The binder, a nanobody, covers a strand-rich face of the ribosomal protein bS6 from Verrucomicrobiota, along with parts of a nearby helix and its loops. Aromatic and aliphatic side chains lie there among charged ones, so the surface offers both greasy contact and salt bridges.

Target, bS6: MKHYESTFILDIQGKEDGVDAAIADIKSTIEALGGKVSGTQRMDRRKFERQAGKLDHGYYLGVSFQLAPTKLGELKAKFQFDERVYRQYHLAKESKPAPTAA

Starting nanobody: QVQLQESGGGLVQAGGSLRLSCAKSGRTVDIIEMGWFRQAPGKEREFVAAIDSKRGRTNYADSVKGRFTILRDKGMNTAYLQMNSLEPEDTAVYYCAAEYFDPARFRFGDFWGQGTQVTVSS

This is the structural model for those sequences.
């Protein structure tokens, strides 16, 4: 088991119900692969969206979870062609958490 | 560091056309979206157009729809703004901007060019 912090960019096209469904599917997929989700965080939209007032795409979602490294490829593949998932980025965390000042 | 450089600005008569280019250089990053903003003297900076990297979807300010077209290359190393049927009110400094993900730092970032002057004379 390794700790991962991943960032998903969700392509909502103005459908907030789709955000919740995509989050649920990401969490259940991790769990079905034998992983454990420890947290999720929704983040702000992109800066162009704030200035333009017309962009309604992209929600940024952070997910903290544990998963066997051999299963990460299956997680990636599950969402690679999912139209709700615009981008996915995965970071393996160090085996020792850094102190809060790091 | 990610850098953006605009080019293609200049003086043009009303009804004319210009094509702006925005070239990315510096660190390798994953470009999410590139866009154009403009600022006329005494006015606030306003959005003009944007194009996303994955799907090529475009968005335009109402004031430029049908006259301006945003384009990009496949690698999102360059974005273009084709400006047709230019009018004096299009006179402004045009800024390129990009939102990106930096995989080395695992963080999002954004960057602005220094701007290029477009002047439309009557």
């Amino acid at each position: 088991m390794k700790h991962y912090e991943s960032t998903f960019i969700l392509d909502i096209q103005g459908k907030e119900d789709g955000v919740d469904a995509a989050i649920a599917d990401i969490k259940s997929t991790i769990e079905a692969l034998g992983g454990k989700v420890s947290g999720t965080q929704r983040m702000d939209r992109r800066k162009f969206e704030r200035q333009a007032g017309k962009l309604d795409h992209g929600y940024y979602l952070g997910v903290s979870f544990q998963l066997a490294p051999t299963k990460l490829g299956e997680l990636k593949a599950k969402f690679q062609f999912d139209e709700r998932v615009y981008r996915q980025y995965h970071l393996a965390k160090e085996s020792k958490p850094a102190p809060t000042a790091a | 560091q990610v850098q953006l450089q605009e080019s293609g600005g200049g003086l043009v008569q009303a009804g004319g056309s210009l094509r702006l280019s925005c070239a990315k250089s510096g660190r390798t990053v994953d470009i999410i979206e590139m866009g154009w903003f403009r600022q006329a003297p005494g006015k606030e900076r306003e959005f003009v157009a944007a194009i996303d990297s994955k799907r090529g979807r475009t968005n335009y300010a109402d004031s430029v729809k049908g006259r301006f077209t945003i384009l990009r290359d496949k690698g999102m190393n360059t974005a273009y703004l084709q400006m047709n049927s230019l009018e004096p009110e299009d006179t402004a400094v045009y800024y390129c901007a990009a939102e990106y993900f930096d995989p080395a730092r695992f963080r999002f970032g954004d960057f602005w060019g220094q701007g290029t002057q477009v002047t439309v004379s009557s």

Numbering is sequential along each chain. All structures and binding effects described here are computed predictions; none has been measured.

In the starting model, the target's strands supply Glu5, Thr7, Ile9, Asp11, Tyr60 and the run from Tyr86 to Leu91, while Phe48 comes from a helix. The binder meets them with its three variable loops, CDR1 to CDR3. In CDR1, Asp30 forms a salt bridge with target Arg87. In CDR2, Asp52 to Arg55 gather around target Tyr86, and Arg57 pairs with target Asp11. In CDR3, Phe101, Phe106 and Phe108 lie against the strands, while Glu99 and Asp110 face the positive charges of target Arg46 and Lys47. Each variant below is compared with the template, the best design so far, which at first is the starting nanobody.

### Variant 1: F101N and F106Y

Both substitutions fall in CDR3. In the template, Phe101 packs against target Tyr89, and Phe106 spreads over target Glu5, Tyr89, His90 and Leu91. F101N and F106Y vs. the template: much weaker, by prediction. The model no longer places the binder reliably, so no new contacts can be read. A likely factor is that Asn101 is small and polar where an aromatic ring had met Tyr89, although the pair does not show which change matters more. The template is unchanged.

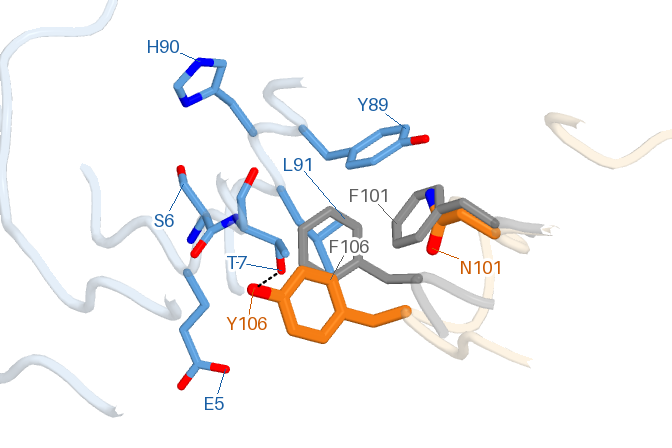
F101N and F106Y in CDR3, with the old side chains in gray, the new ones in orange and target residues including Glu5, Tyr89, His90 and Leu91 in blue. Dashes in these pictures mark polar contacts in a single prediction; some don't hold up in repeat predictions, and the text doesn't count them.

### Variant 2: D30T and I32R

These are CDR1 substitutions. Asp30 holds target Arg87 in a salt bridge and also hydrogen-bonds to and packs on target Tyr89; Ile32 rests on target Ile9. Swapping in D30T and I32R is predicted to leave the nanobody a much weaker binder of the target. No dependable pose emerges. Threonine carries no charge to answer Arg87, which may contribute, but the effect of each substitution remains unresolved. The template stays in place.

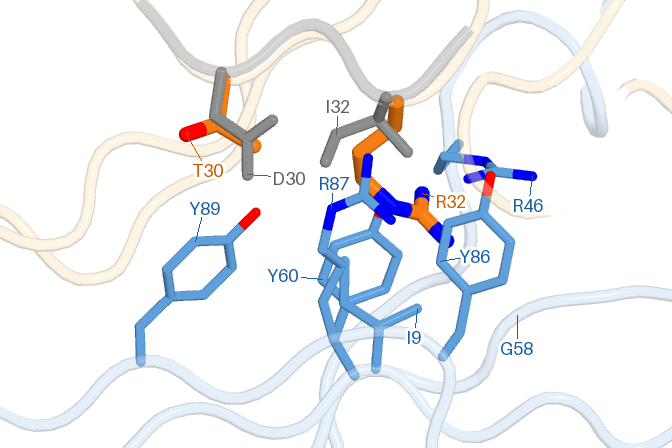
D30T and I32R in CDR1, laid onto the earlier design's pose, near target Ile9, Arg87 and Tyr89.

### Variant 3: F106M and D110G

Here CDR3 changes at Phe106, with its broad contact over target Glu5, Tyr89, His90 and Leu91, and at Asp110, which packs on and forms a salt bridge with target Lys47. If F106M and D110G are introduced into the template, binding to the target is predicted to weaken. The pose shifts: Met106 reaches only target Ser6 and Leu91, and Gly110 has no lasting contact. Binder Ile32 gains target Tyr86 and Phe101 gains Thr7, evidently without compensating. Methionine lacks the aromatic ring of phenylalanine, which may explain part of the loss. The substitutions are not kept.

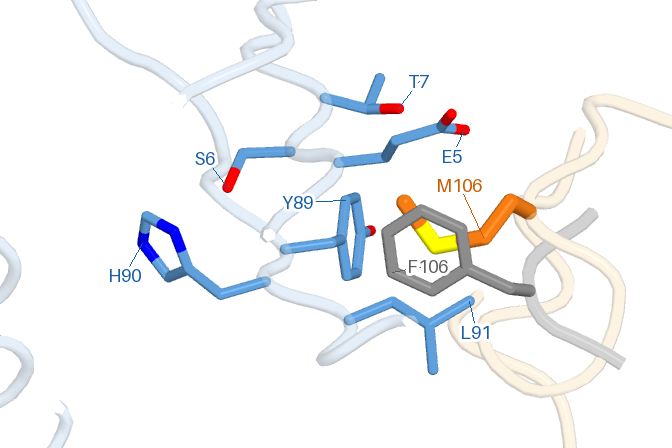
F106M in CDR3, beside target Glu5, Ser6, Tyr89, His90 and Leu91.

### Variant 4: I31P and F106Y

Ile31, in CDR1, makes only marginal contact with target Arg87. Phe106, in CDR3, has the broad strand contact already described. I31P and F106Y vs. the template: much weaker in the prediction. The binding arrangement cannot be modelled with confidence. Proline restricts the backbone, so I31P may disturb the CDR1 loop, but F106Y is present too and the blame cannot be divided. The template carries on as before.

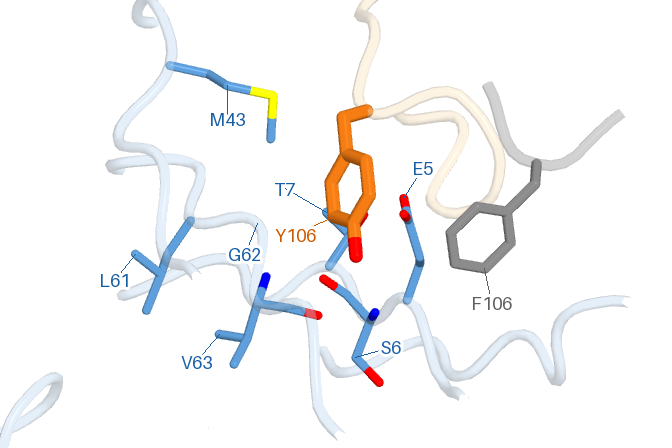
F106Y in CDR3, laid onto the earlier design's pose, with target residues including Glu5, Ser6 and Thr7.

### Variant 5: S53T and R55G

Both positions lie in CDR2. The backbone of Ser53 hydrogen-bonds to target Tyr86, and the residue also hydrogen-bonds to target Arg87. Arg55 packs on target Asp11 and Tyr86, forms a salt bridge with Asp11, and hydrogen-bonds to the backbone of target Glu83. Swapping in S53T and R55G is expected to leave the nanobody a much weaker binder of the target. The model settles on no trustworthy pose. Glycine offers neither charge nor bulk at position 55, a plausible contributor that this paired test cannot isolate. Neither substitution is retained.

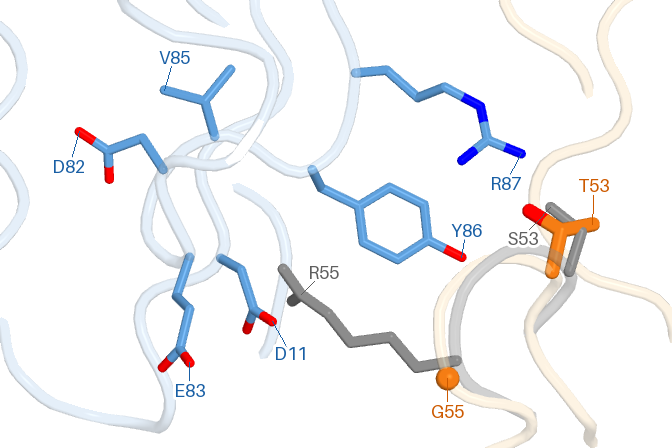
S53T and R55G in CDR2, laid onto the earlier design's pose, around target Asp11, Glu83, Tyr86 and Arg87.

### Variant 6: D30F and F108Y

D30F replaces the CDR1 aspartate that engages target Arg87 and Tyr89. F108Y alters a CDR3 phenylalanine packed on target Thr7, Ile9 and Tyr60. If D30F and F108Y are introduced into the template, binding to the target is predicted to weaken greatly. Again the interface is not resolved reliably. Phenylalanine, like the threonine tried earlier at position 30, cannot supply a negative charge to Arg87; this may matter, though F108Y could also contribute. The template remains the same.

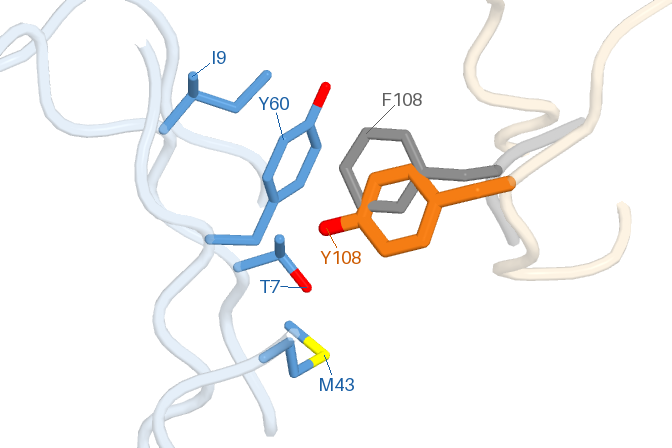
F108Y in CDR3, laid onto the earlier design's pose, near target Thr7, Ile9 and Tyr60.

### Variant 7: S53G and D110T

Ser53 in CDR2 touches target Tyr86 through its backbone and hydrogen-bonds to target Arg87; Asp110 in CDR3 pairs with target Lys47. S53G and D110T vs. the template: weaker, according to the model. Gly53 keeps the backbone hydrogen bond to Tyr86 but loses the bond to Arg87, plausibly because it has no side chain. Thr110 makes no stable contact. The pose also shifts: Glu99 gains a salt bridge with target Arg45 but loses its hydrogen bond to Tyr60, and Phe106 gives up Glu5 and Tyr89. The template is not replaced.

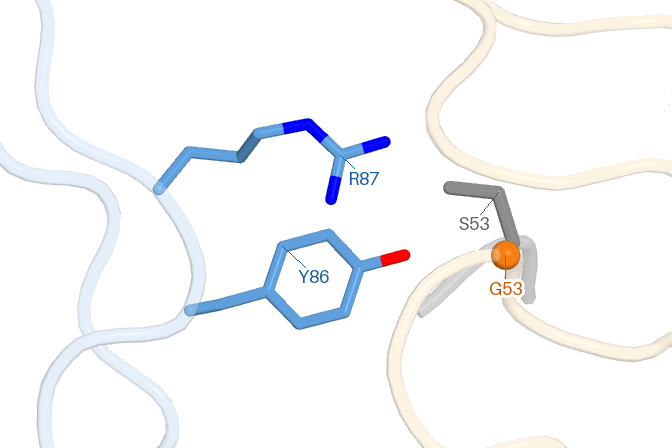
S53G in CDR2, beside target Tyr86 and Arg87.

### Variant 8: P103L and R105E

Pro103 and Arg105 both sit in CDR3, and neither has a steady contact with the target. Swapping in P103L and R105E is predicted to leave the nanobody a stronger binder of the target. Leu103 now packs on target Tyr89, a hydrophobic contact that may account for some of the gain. Glu105 still touches nothing consistently, so the contacts do not reveal whether it helps. Both substitutions enter the template.

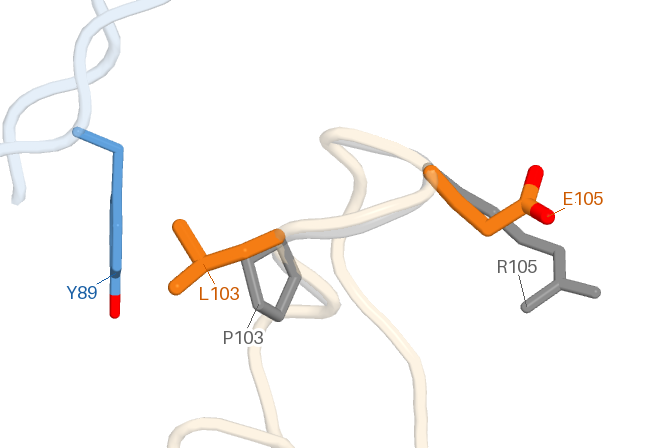
P103L and R105E in CDR3, with target Tyr89.

### Variant 9: A50L and F106N

Ala50, in CDR2, has no steady target contact, whereas Phe106 in CDR3 still covers target Glu5, Tyr89, His90 and Leu91. If A50L and F106N are introduced into the template, binding to the target is expected to weaken. Leu50 gains contact with target Phe48, but Asn106 retains only Leu91. A small, polar side chain probably fills this largely hydrophobic contact poorly. The template keeps Ala50 and Phe106.

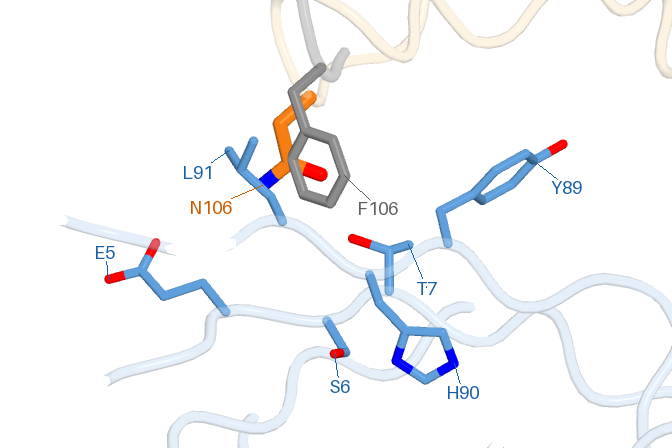
F106N in CDR3, among target Glu5, Tyr89, His90 and Leu91.

### Variant 10: R55Y and Y100F

Arg55 in CDR2 packs on target Asp11 and Tyr86, with a salt bridge to Asp11 and a hydrogen bond to the backbone of Glu83. Tyr100 in CDR3 has no steady contact. R55Y and Y100F vs. the template: stronger, by prediction. Tyr55 packs on Tyr86 alone, and Phe100 remains without contact, while Phe101 gains target Thr7. Aromatic contact between Tyr55 and Tyr86 may offset the lost charge pairing, although the contribution of Y100F is unknown. Both substitutions join the template.

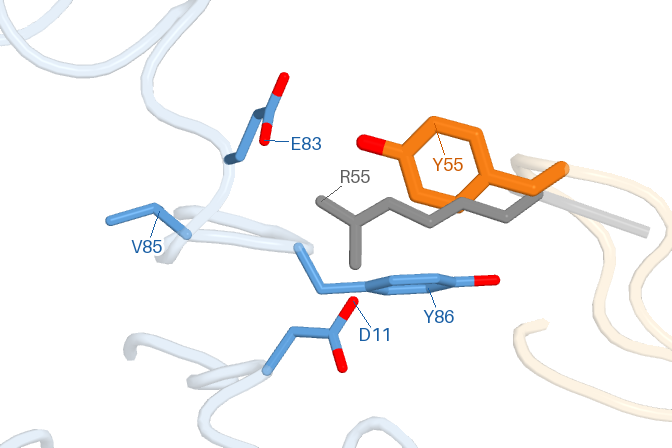
R55Y in CDR2, near target Asp11, Glu83 and Tyr86.

### Variant 11: D52G and S53Y

These CDR2 neighbours both serve target Tyr86: Asp52 hydrogen-bonds to and packs on it, and Ser53 reaches it through a backbone hydrogen bond while also bonding to Arg87. Swapping in D52G and S53Y is predicted to leave the nanobody a much weaker binder of the target. Gly52 has no steady contact, and Tyr53 packs on Arg87 but loses the hydrogen bonds. Ile32 also loses its backbone hydrogen bond to Tyr86. Removing the Asp52 side chain probably contributes, though the pair leaves its share uncertain. The template stands.

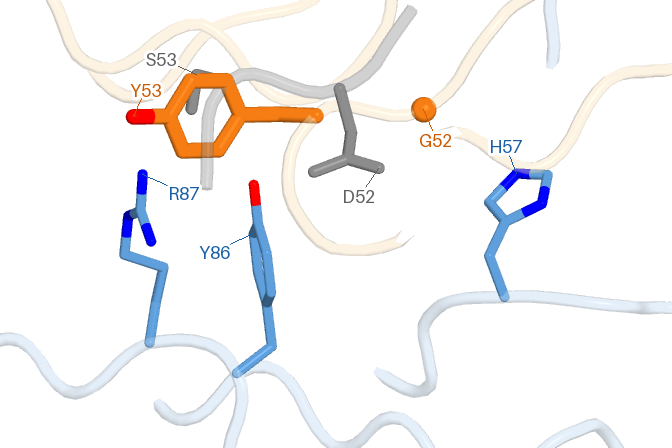
D52G and S53Y in CDR2, beside target Tyr86 and Arg87.

### Variant 12: I31S and A97Y

In the current template, the backbone of CDR1 residue Ile31 hydrogen-bonds to target Arg87, and CDR3 residue Ala97 packs on target Phe48. If I31S and A97Y are introduced into the template, binding to the target is predicted to weaken greatly. No firm placement is obtained. Tyrosine is far bulkier than alanine and may not fit beside Phe48, but I31S could share responsibility. Both original residues stay.

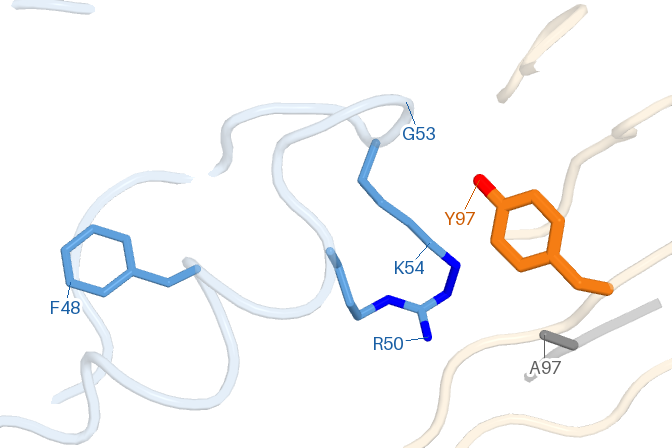
A97Y in CDR3, near target Phe48.

### Variant 13: I31L and F106R

I31L alters the CDR1 residue whose backbone bonds to target Arg87; F106R replaces the CDR3 phenylalanine that spans target Glu5, Tyr89, His90 and Leu91. I31L and F106R vs. the template: much weaker in the model. Leu31 preserves the backbone hydrogen bond. Arg106 forms a salt bridge with Glu5 but abandons the other three residues, and contacts from Ile32, Glu99 and Phe108 are also lost. One new charge pair apparently does not repay the lost hydrophobic contact. The template is left as it was.

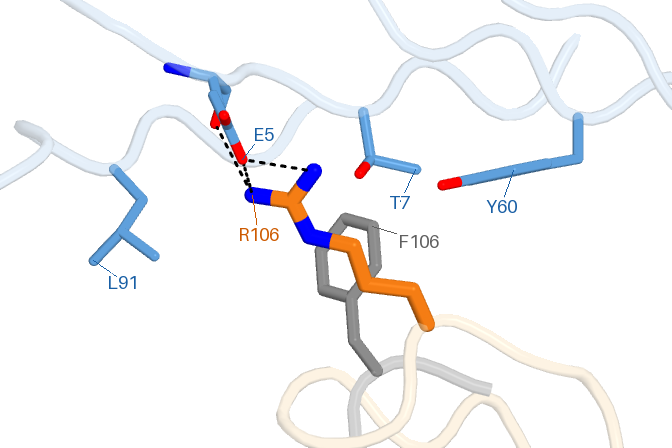
F106R in CDR3, with the old binder laid onto the new pose, near target Glu5 and Leu91.

### Variant 14: F108P and D110E

Phe108 in CDR3 packs on target Thr7, Ile9 and Tyr60. Asp110, further along the loop, no longer has a steady contact in this template. Swapping in F108P and D110E is expected to leave the nanobody a stronger binder of the target. Pro108 retains only Tyr60, and Glu110 merely grazes Phe48. Elsewhere, Ile32 gains Tyr86 and Arg87, and Phe106 gains Ser6. These added contacts may outweigh the local loss, but how the substitutions produce them is unclear. The template takes up both.

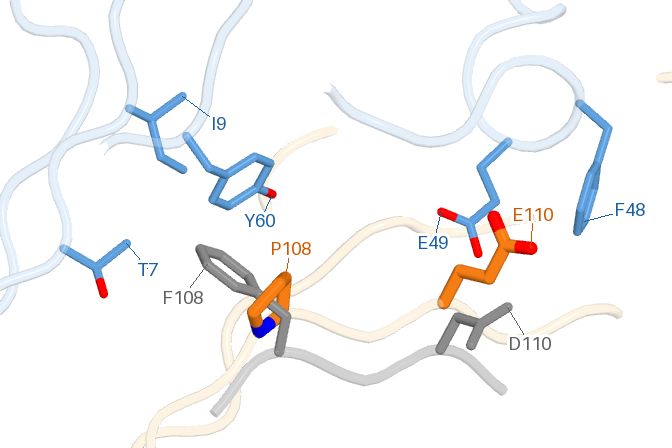
F108P and D110E in CDR3, with target Thr7, Ile9, Phe48 and Tyr60.

### Variant 15: Y55M and F106L

Tyr55 in CDR2 packs on target Tyr86, and Phe106 in CDR3 now covers Glu5, Ser6, Tyr89, His90 and Leu91. If Y55M and F106L are introduced into the template, binding to the target is predicted to weaken greatly. Met55 loses steady contact, Leu106 keeps only Leu91, and Asp52 loses its hydrogen bond to Tyr86. Both replacements remove aromatic rings, a likely common cause, though their separate effects are unknown. Neither is adopted.

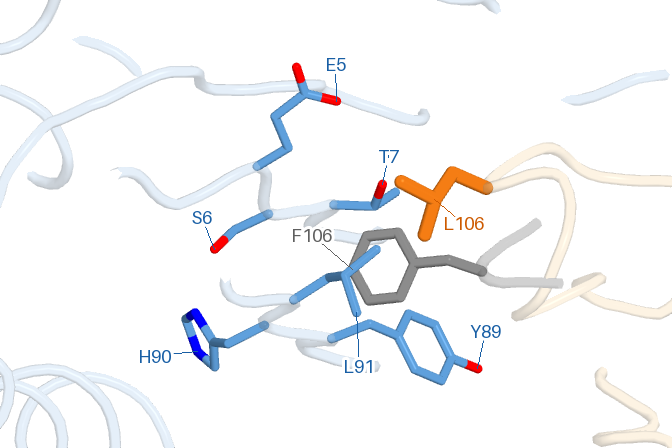
F106L in CDR3, near target Glu5, Ser6, Tyr89, His90 and Leu91.

### Variant 16: F101Q and L103V

Both CDR3 residues pack on target Tyr89, and Phe101 also reaches Thr7. F101Q and L103V vs. the template: much weaker, by prediction. The model yields no reliable pose. Glutamine is polar and lacks an aromatic ring, so it probably replaces Phe101 poorly, as asparagine may have done earlier; the effect of L103V cannot be separated. The template retains Phe101 and Leu103.

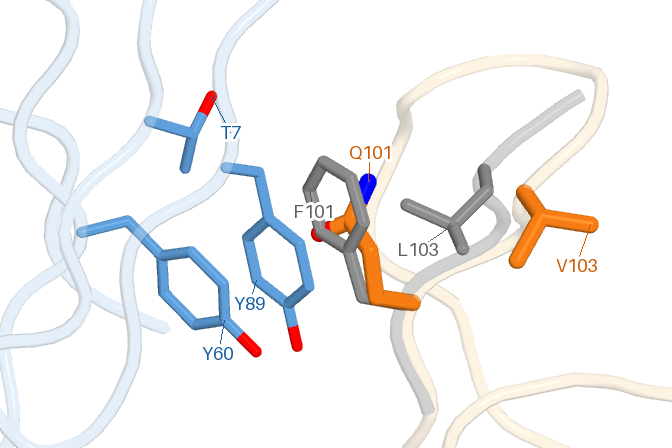
F101Q and L103V in CDR3, laid onto the earlier design's pose, near target Thr7 and Tyr89.

### The final design and its lessons

The best design overall is the template established by F108P and D110E, which also carries P103L, R105E, R55Y and Y100F. It is predicted to bind far more strongly than the starting nanobody, with moderate confidence in its modelled interface.

Final nanobody: QVQLQESGGGLVQAGGSLRLSCAKSGRTVDIIEMGWFRQAPGKEREFVAAIDSKYGRTNYADSVKGRFTILRDKGMNTAYLQMNSLEPEDTAVYYCAAEFFDLAEFRPGEFWGQGTQVTVSS

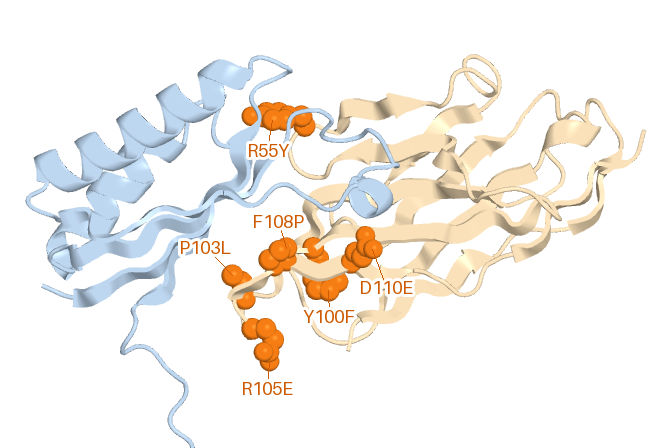
The whole final complex, with the target in pale blue, the binder in pale orange and the side chains that differ from the start shown as orange spheres.

The predictions favor a binder that combines aromatic contact with well-placed polar groups. Phe106 is the clearest anchor: tyrosine, methionine, asparagine, arginine and leucine all accompany weaker predictions there, though always alongside another substitution. Phe101 also appears worth keeping against target Tyr89, with Leu103 adding hydrophobic contact.

Around target Tyr86, the predictions favor an aromatic residue at position 55, together with Asp52 and Ser53. Asp30 suits target Arg87 through its negative charge, and Arg57 answers Asp11. Ile31 and Ala97 are best left alone on present evidence, although their substitutions were tested only in pairs.

Position 108 is less easily read: proline accompanies a gain despite touching less of the target. At 110, glutamate accompanies that same gain, while glycine and threonine appear in weaker variants. What the predictions advise against is giving up the broad contact of Phe106 for a single new interaction, or removing the polar side chains that meet Tyr86 and Arg87.